# Designing a nanobody against a Streptomyces ANTAR domain protein

The target was an ANTAR domain-containing protein from Streptomyces, and the sequence used may represent only one domain of it. The binding site combined helical surface with two loops, one in the middle of the chain and one near the C-terminus. The binder was a 123-residue nanobody (VHH).

Target sequence: MHWSTEPARADDVITRVQSVIASKATLEIAKGMIAQYADTTITEAAQLLTAYARQRRLRLTDTVQALVTRGMNPAAVVEAKPRT

Starting nanobody: QVQLVESGGGLAQAGGSLRLSCAASGRTDRFKYMAWFRQPPGKEREFVAAGSRTGRKTYYADSVKGRFTISRDNAKNTVYLQMNSLKPEDTAVYYCAATRGYRIREEEDYDYWGQGTQVTVSS

Folding the sequences together gives this model.
């Protein structure tokens, strides 16, 4: 992430920094939700999230948004069967 | 190698109680859940109860909720099923099972199985 001193570029940089910070916070919340539901560690929760997204060819950020903002049940991630 | 050994089965009268034990040995460090299944005479094996390694997550089949309790003693690598208010329909071979995964309701979700212990409840 780069900072810019020019007015228009500074607004763009601030927006990108705020978006990255929000995305990281949302990811940490999603990991916490999965870890609590699965009764497991944050590291394992991250692996469950990544595996779910990968197997379904979803972006990780879309999965995280579904969990944190759209009420997706953590069971859908934790208890997901592998796709054939 | 992993071995699961059930004990505590036997004959009980309706309304009575039994406690089943399942001692786990071998490489048990990756078990996420341990569970009890049962196979009634002439029927398919069915889910009874499951518990997570810490005991914080427990699940029960509707037919046993409020009557059966799953618990765990991690120092002994043993899971228990306390069976109260027994009914004749609880008659079955009870199996201990363990999974390294997080799906817990289906027979195919489990990686390891015991040999089973008979529970018979007379009317």
């Amino acid at each position: 992430m780069h900072w810019s001193t020019e007015p228009a570029r500074a607004d763009d940089v601030i927006t990108r920094v705020q978006s990255v910070i929000a995305s990281k916070a949302t990811l940490e919340i999603a990991k916490g939700m999965i870890a609590q539901y699965a009764d497991t560690t944050i590291t394992e929760a991250a692996q469950l999230l990544t595996a779910y997204a990968r197997q379904r060819r979803l972006r990780l950020t879309d999965t995280v948004q579904a969990l944190v903002t759209r009420g997706m049940n953590p069971a859908a991630v934790v208890e997901a069967k592998p796709r054939t | 190698q992993v071995q699961l050994v059930e004990s505590g089965g036997g004959l009980a009268q309706a309304g009575g109680s039994l406690r089943l034990s399942c001692a786990a040995s071998g490489r048990t460090d990756r078990f996420k859940y341990m569970a009890w299944f049962r196979q009634p005479p002439g029927k398919e094996r069915e889910f009874v109860a499951a518990g997570s390694r810490t005991g914080r997550k427990t699940y029960y089949a509707d037919s046993v909720k409020g009557r059966f309790t799953i618990s765990r003693d991690n120092a002994k690598n043993t899971v228990y099923l306390q069976m109260n208010s027994l009914k004749p329909e609880d008659t079955a071979v009870y199996y201990c099972a363990a999974t390294r995964g997080y799906r817990i309701r289906e027979e195919e979700d489990y990686d390891y199985w015991g040999q089973g212990t008979q529970v018979t409840v007379s009317s």

Residues are numbered sequentially along each chain, without an antibody numbering scheme. All structures and outcomes here came from computation, and no affinity was measured.

On the target, Y37, A38, E44, L48, V78 and E79 lay in helices, while D39, T40, A80, K81 and P82 lay in loops. In the starting model, the nanobody's CDR2 gathered S52, T54, R56 and K57 around target D39, and its CDR3 presented Y102 and R103 to the rest of the site. Each mutant was made from the best design so far, called the parent sequence, and compared with it. All mutations were in the nanobody.

## CDR3 and CDR1

R103L was predicted to impair binding. In the parent sequence, this CDR3 arginine lay against target E79 and K81 and formed a hydrogen bond to the backbone of A80. With leucine, the complex could not be modelled reliably. A shorter, nonpolar side chain probably suited this exposed, charged stretch poorly, since it had neither arginine's reach nor its hydrogen-bond donors.

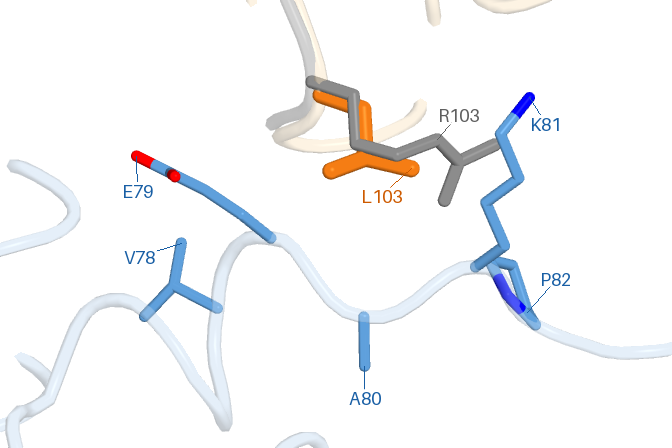
R103L beside target residues V78 to P82, with the old side chain in gray, the new one in orange and the target's residues in blue. Dashes in these pictures mark polar contacts in a single prediction; the discussion ignores those that don't recur across predictions.

F31V left computed binding about the same. Neither the phenylalanine nor the smaller valine at this CDR1 position made lasting contact with the target, so removing the ring cost no direct interaction. The parent sequence kept F31.

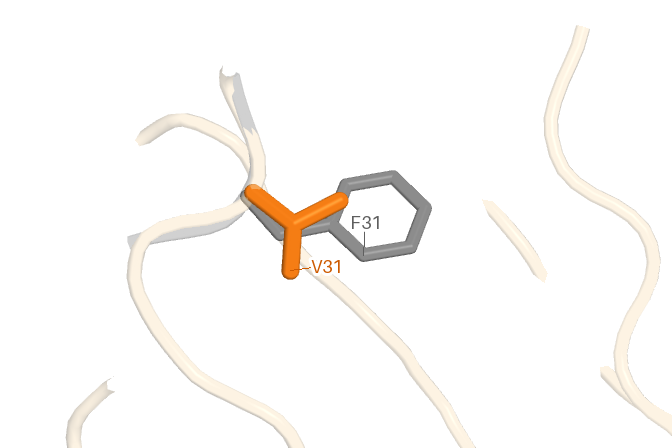
F31V, with no target residue near enough to be drawn.

With R100K, the modelled interaction was essentially unchanged. The mutation preserved a positive charge in CDR3, at a position where neither side chain steadily engaged the target. It was not retained.

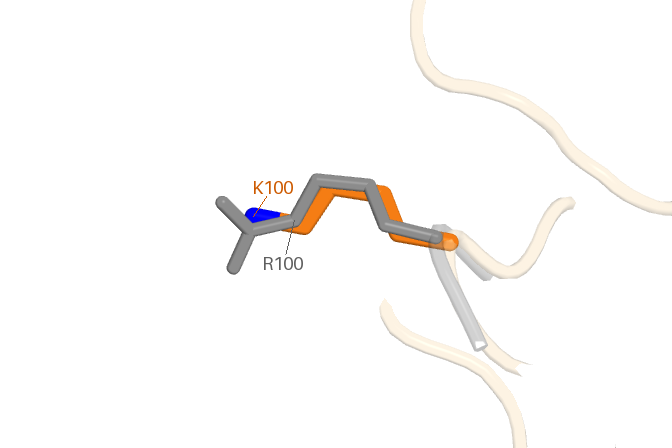
R100K, with no target residue within drawing range.

M34T had no clear effect on predicted affinity. This CDR1 position lacked stable target contacts with either the long methionine or the short, polar threonine, and methionine stayed.

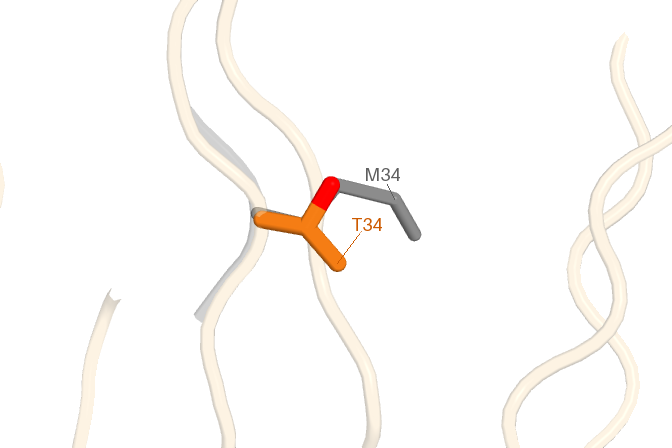
M34T, with no target residue close enough to show.

I104V was predicted to stabilize the complex, and this mutant became the parent sequence. Neither isoleucine nor valine at this CDR3 position held a contact with the target, but elsewhere nanobody Y33 gained a hydrogen bond to the backbone of target A38. Trimming a methyl group next to R103 may have let the loops settle differently, although the contacts did not establish the cause.

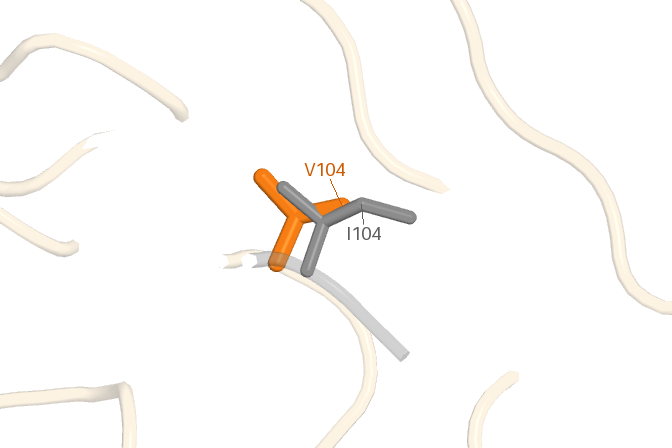
I104V, with no target residue near enough to appear.

Computed binding held steady with R30S. Neither residue at this CDR1 position had a persistent partner on the target, which suggested that the positive charge contributed little there. The parent sequence still carried only I104V.

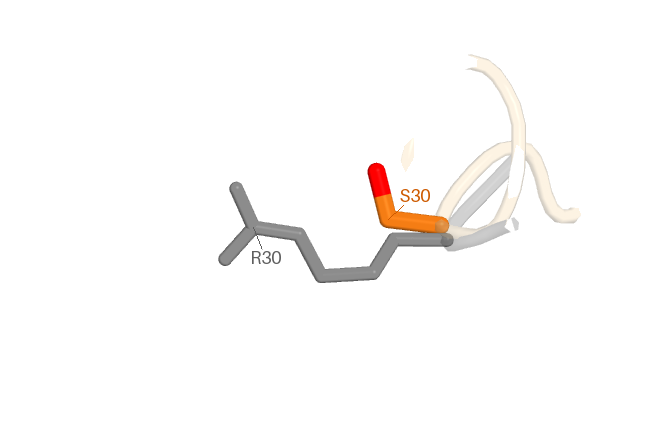
R30S, with no target residue close enough to be drawn.

## Around the target's central loop

G55K was expected to reduce affinity sharply. The CDR2 glycine had only grazed target D39, and the lysine mutant gave no dependable model of the complex. A lysine near an aspartate might seem attractive, but glycine needs little room and permits backbone angles that other residues disfavor. The mutation may have crowded or reshaped the turn that held T54 and R56 against D39.

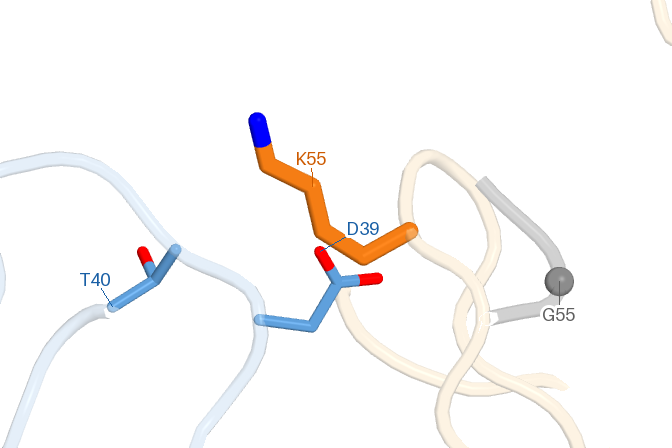
G55K laid onto the parent's pose, near target D39 and T40.

Y102G made the modelled interaction much weaker. The CDR3 tyrosine had rested against target A38, T40, L48 and V78 while hydrogen-bonding to T40, and the mutant had no well-defined binding pose. Glycine could neither cover this largely nonpolar patch nor supply a side-chain hydrogen bond, and it probably loosened the loop as well.

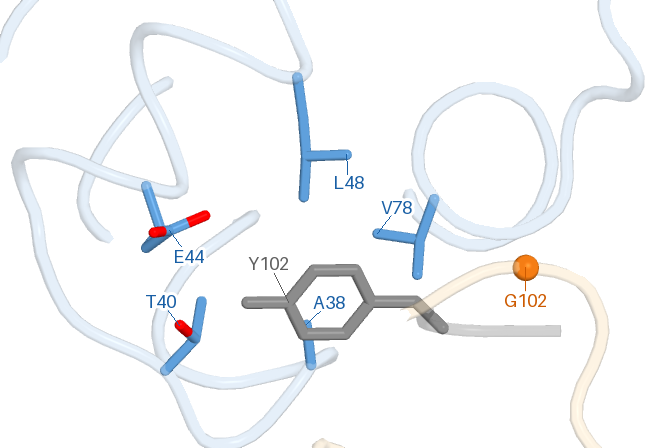
Y102G superimposed on the parent's pose, with target A38, T40, E44, L48 and V78.

Y59F was predicted to be roughly neutral. The CDR2 tyrosine had only brushed target Y37 and E79, and phenylalanine kept a faint contact with E79. The hydrogen bond from nanobody Y33 to target A38 also disappeared, so neither that bond nor the Y59 hydroxyl seemed essential. The mutation was not carried forward.

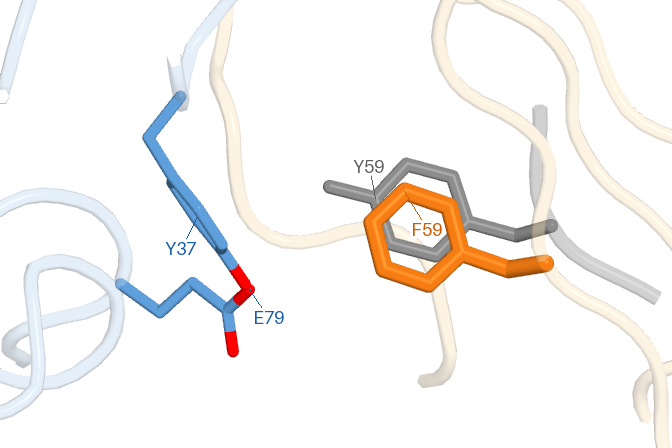
Y59F beside target Y37 and E79.

Computed binding went down with R56E. The CDR2 arginine had lain against target D39 and formed a salt bridge with it, whereas glutamate put a negative charge close to the aspartate. The bond between nanobody Y33 and target A38 was lost too, but replacing attraction with repulsion was the likelier explanation.

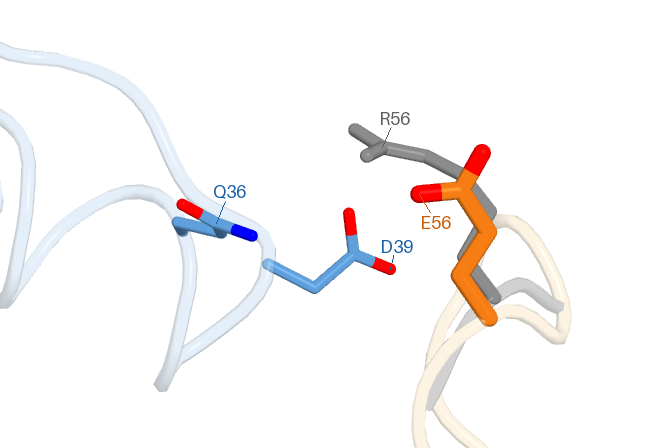
R56E near target Q36 and D39.

Y33A produced no appreciable change in expected affinity. Alanine gave up this CDR1 tyrosine's hydrogen bond to the backbone of target A38 and made no stable contact of its own. Meanwhile, nanobody R56 gained a hydrogen bond to the backbone of target Q36, and K57 traded its packing against target Y37 for a bond to that residue's backbone. These shifts may have compensated for the loss. Y33 appeared dispensable, but remained in the parent sequence.

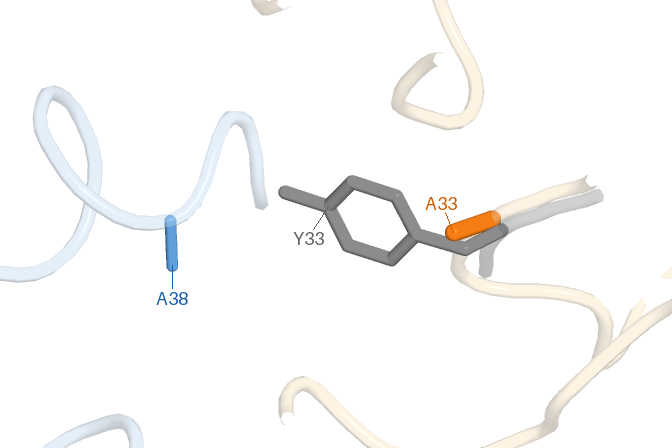
Y33A next to target A38.

## The patch at target L48 and V78

Y102M was predicted to destabilize the complex severely. The tyrosine's contacts with target A38, T40, L48 and V78 gave way to a model with no trustworthy placement of the nanobody. Methionine is sizeable and hydrophobic, but it is flexible and lacks both ring and hydroxyl. Hydrophobicity alone was apparently not enough here.

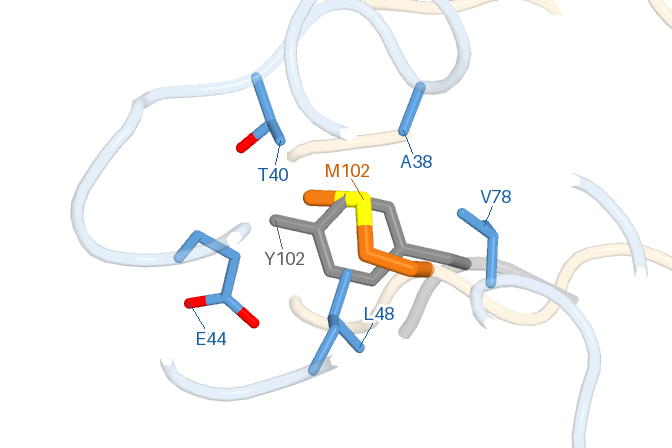
Y102M with target A38, T40, E44, L48 and V78.

The modelled interaction got weaker with Y102I. Isoleucine preserved the packing against target A38, T40, L48 and V78 but lost the hydrogen bond to T40, and nanobody R103 lost its bond to the backbone of target A80. New salt bridges joined nanobody K32 to target E44 and nanobody R105 to target E79, and nanobody E106 came to rest against target K81, yet these did not make up the difference.

Isoleucine's stiffer, branched shape may explain why it was less damaging than methionine or glycine. Together, the substitutions suggested that the patch preferred a firm nonpolar surface combined with a polar group for T40. Y102 was kept.

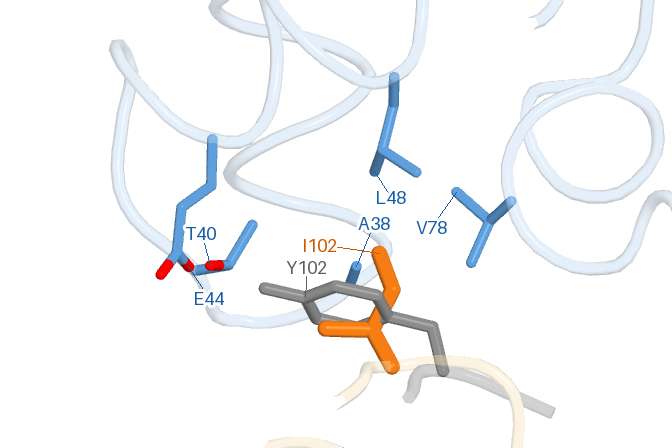
Y102I among target A38, T40, E44, L48 and V78.

## CDR2 at target D39, and the loop bases

S52R was expected to reduce affinity. The CDR2 serine had sat against target D39 and hydrogen-bonded to it, while the arginine mutant yielded no convincing bound arrangement. Although its charge complemented the aspartate, arginine was probably too large for a spot already bordered by nanobody T54, R56 and K57.

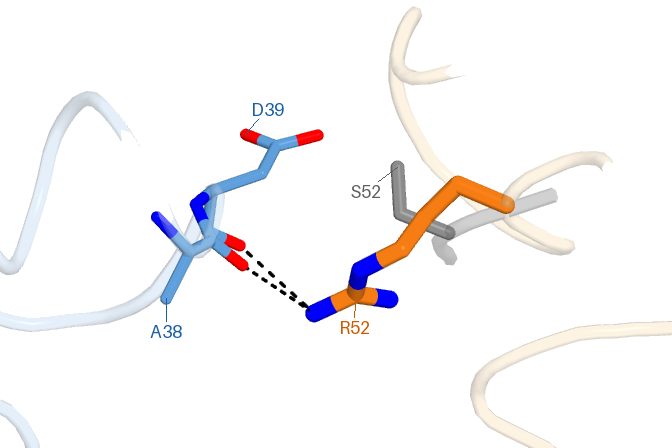
S52R beside target A38 and D39.

With S52N, computed binding went up markedly, and the mutation joined I104V in the parent sequence. Asparagine kept the hydrogen bond to target D39, though not serine's close packing. Nanobody K57 shifted from resting on target Y37 to hydrogen-bonding with its backbone, and packed against D39. The bond from nanobody Y33 to target A38 was lost.

A compact amide may have offered better geometry than serine without the bulk of arginine. The K57 bond alone was unlikely to explain the gain, because it had also appeared in the neutral Y33A mutant.

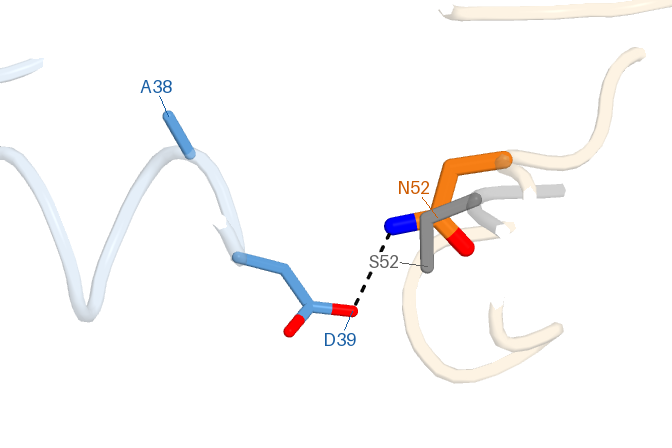
S52N beside target A38 and D39.

R100K, made on the new parent sequence, left the predicted stability of the complex much as it was. Neither arginine nor lysine near the base of CDR3 made a sustained target contact in this background, and arginine was retained.

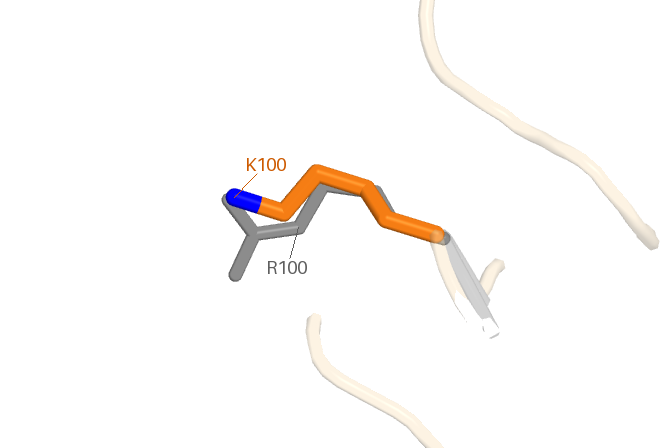
R100K in the updated parent, with no target residue near enough to be drawn.

M34T on the same parent sequence made no real difference to computed binding. As before, neither side chain at the base of CDR1 engaged the target steadily, and the mutation was not adopted.

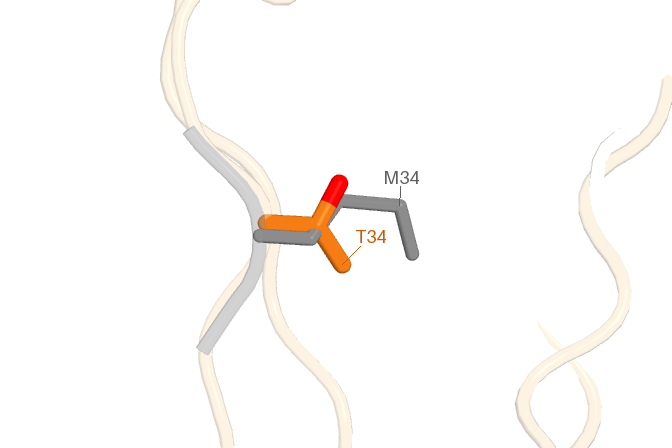
M34T in the updated parent, with no target residue close enough to show.

## The whole interface

The best design carried S52N and I104V and was predicted to bind far more strongly than the starting nanobody, although confidence in its modelled interface was only moderate.

Final nanobody: QVQLVESGGGLAQAGGSLRLSCAASGRTDRFKYMAWFRQPPGKEREFVAAGNRTGRKTYYADSVKGRFTISRDNAKNTVYLQMNSLKPEDTAVYYCAATRGYRVREEEDYDYWGQGTQVTVSS

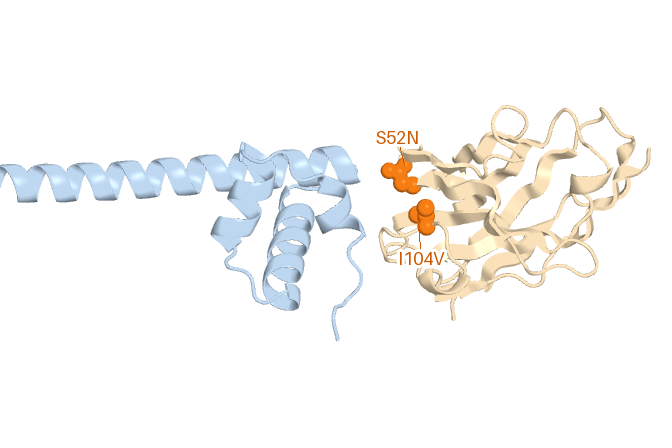
The final complex, with the target in pale blue, the nanobody in pale orange and the side chains that differ from the start as orange spheres.

The predictions favored surrounding target D39 with hydrogen-bond donors and positive charge from CDR2. Nanobody N52 and T54 hydrogen-bonded to it, R56 formed a salt bridge, and K57 lay against it while bonding to the backbone of target Y37. Position 52 did best with a compact polar residue, position 55 with glycine and position 56 with a positive side chain.

In CDR3, the predictions favored tyrosine at 102, which in the final model covered target A38, E44, L48 and V78 and hydrogen-bonded to T40. They also favored a long, polar arginine at 103, running along target E79 and K81 and bonding to the backbone of A80. Nanobody E108 added a salt bridge to target K81, though its importance was not tested. Valine was preferred to isoleucine at 104 despite making no steady contact, while the substitutions tried at 30, 31, 33, 34, 59 and 100 mattered little.

The changes to avoid, according to the predictions, were long side chains at 52 or 55 even when positively charged, negative charge beside target D39, and nonpolar replacements for the binder's Y102 or R103.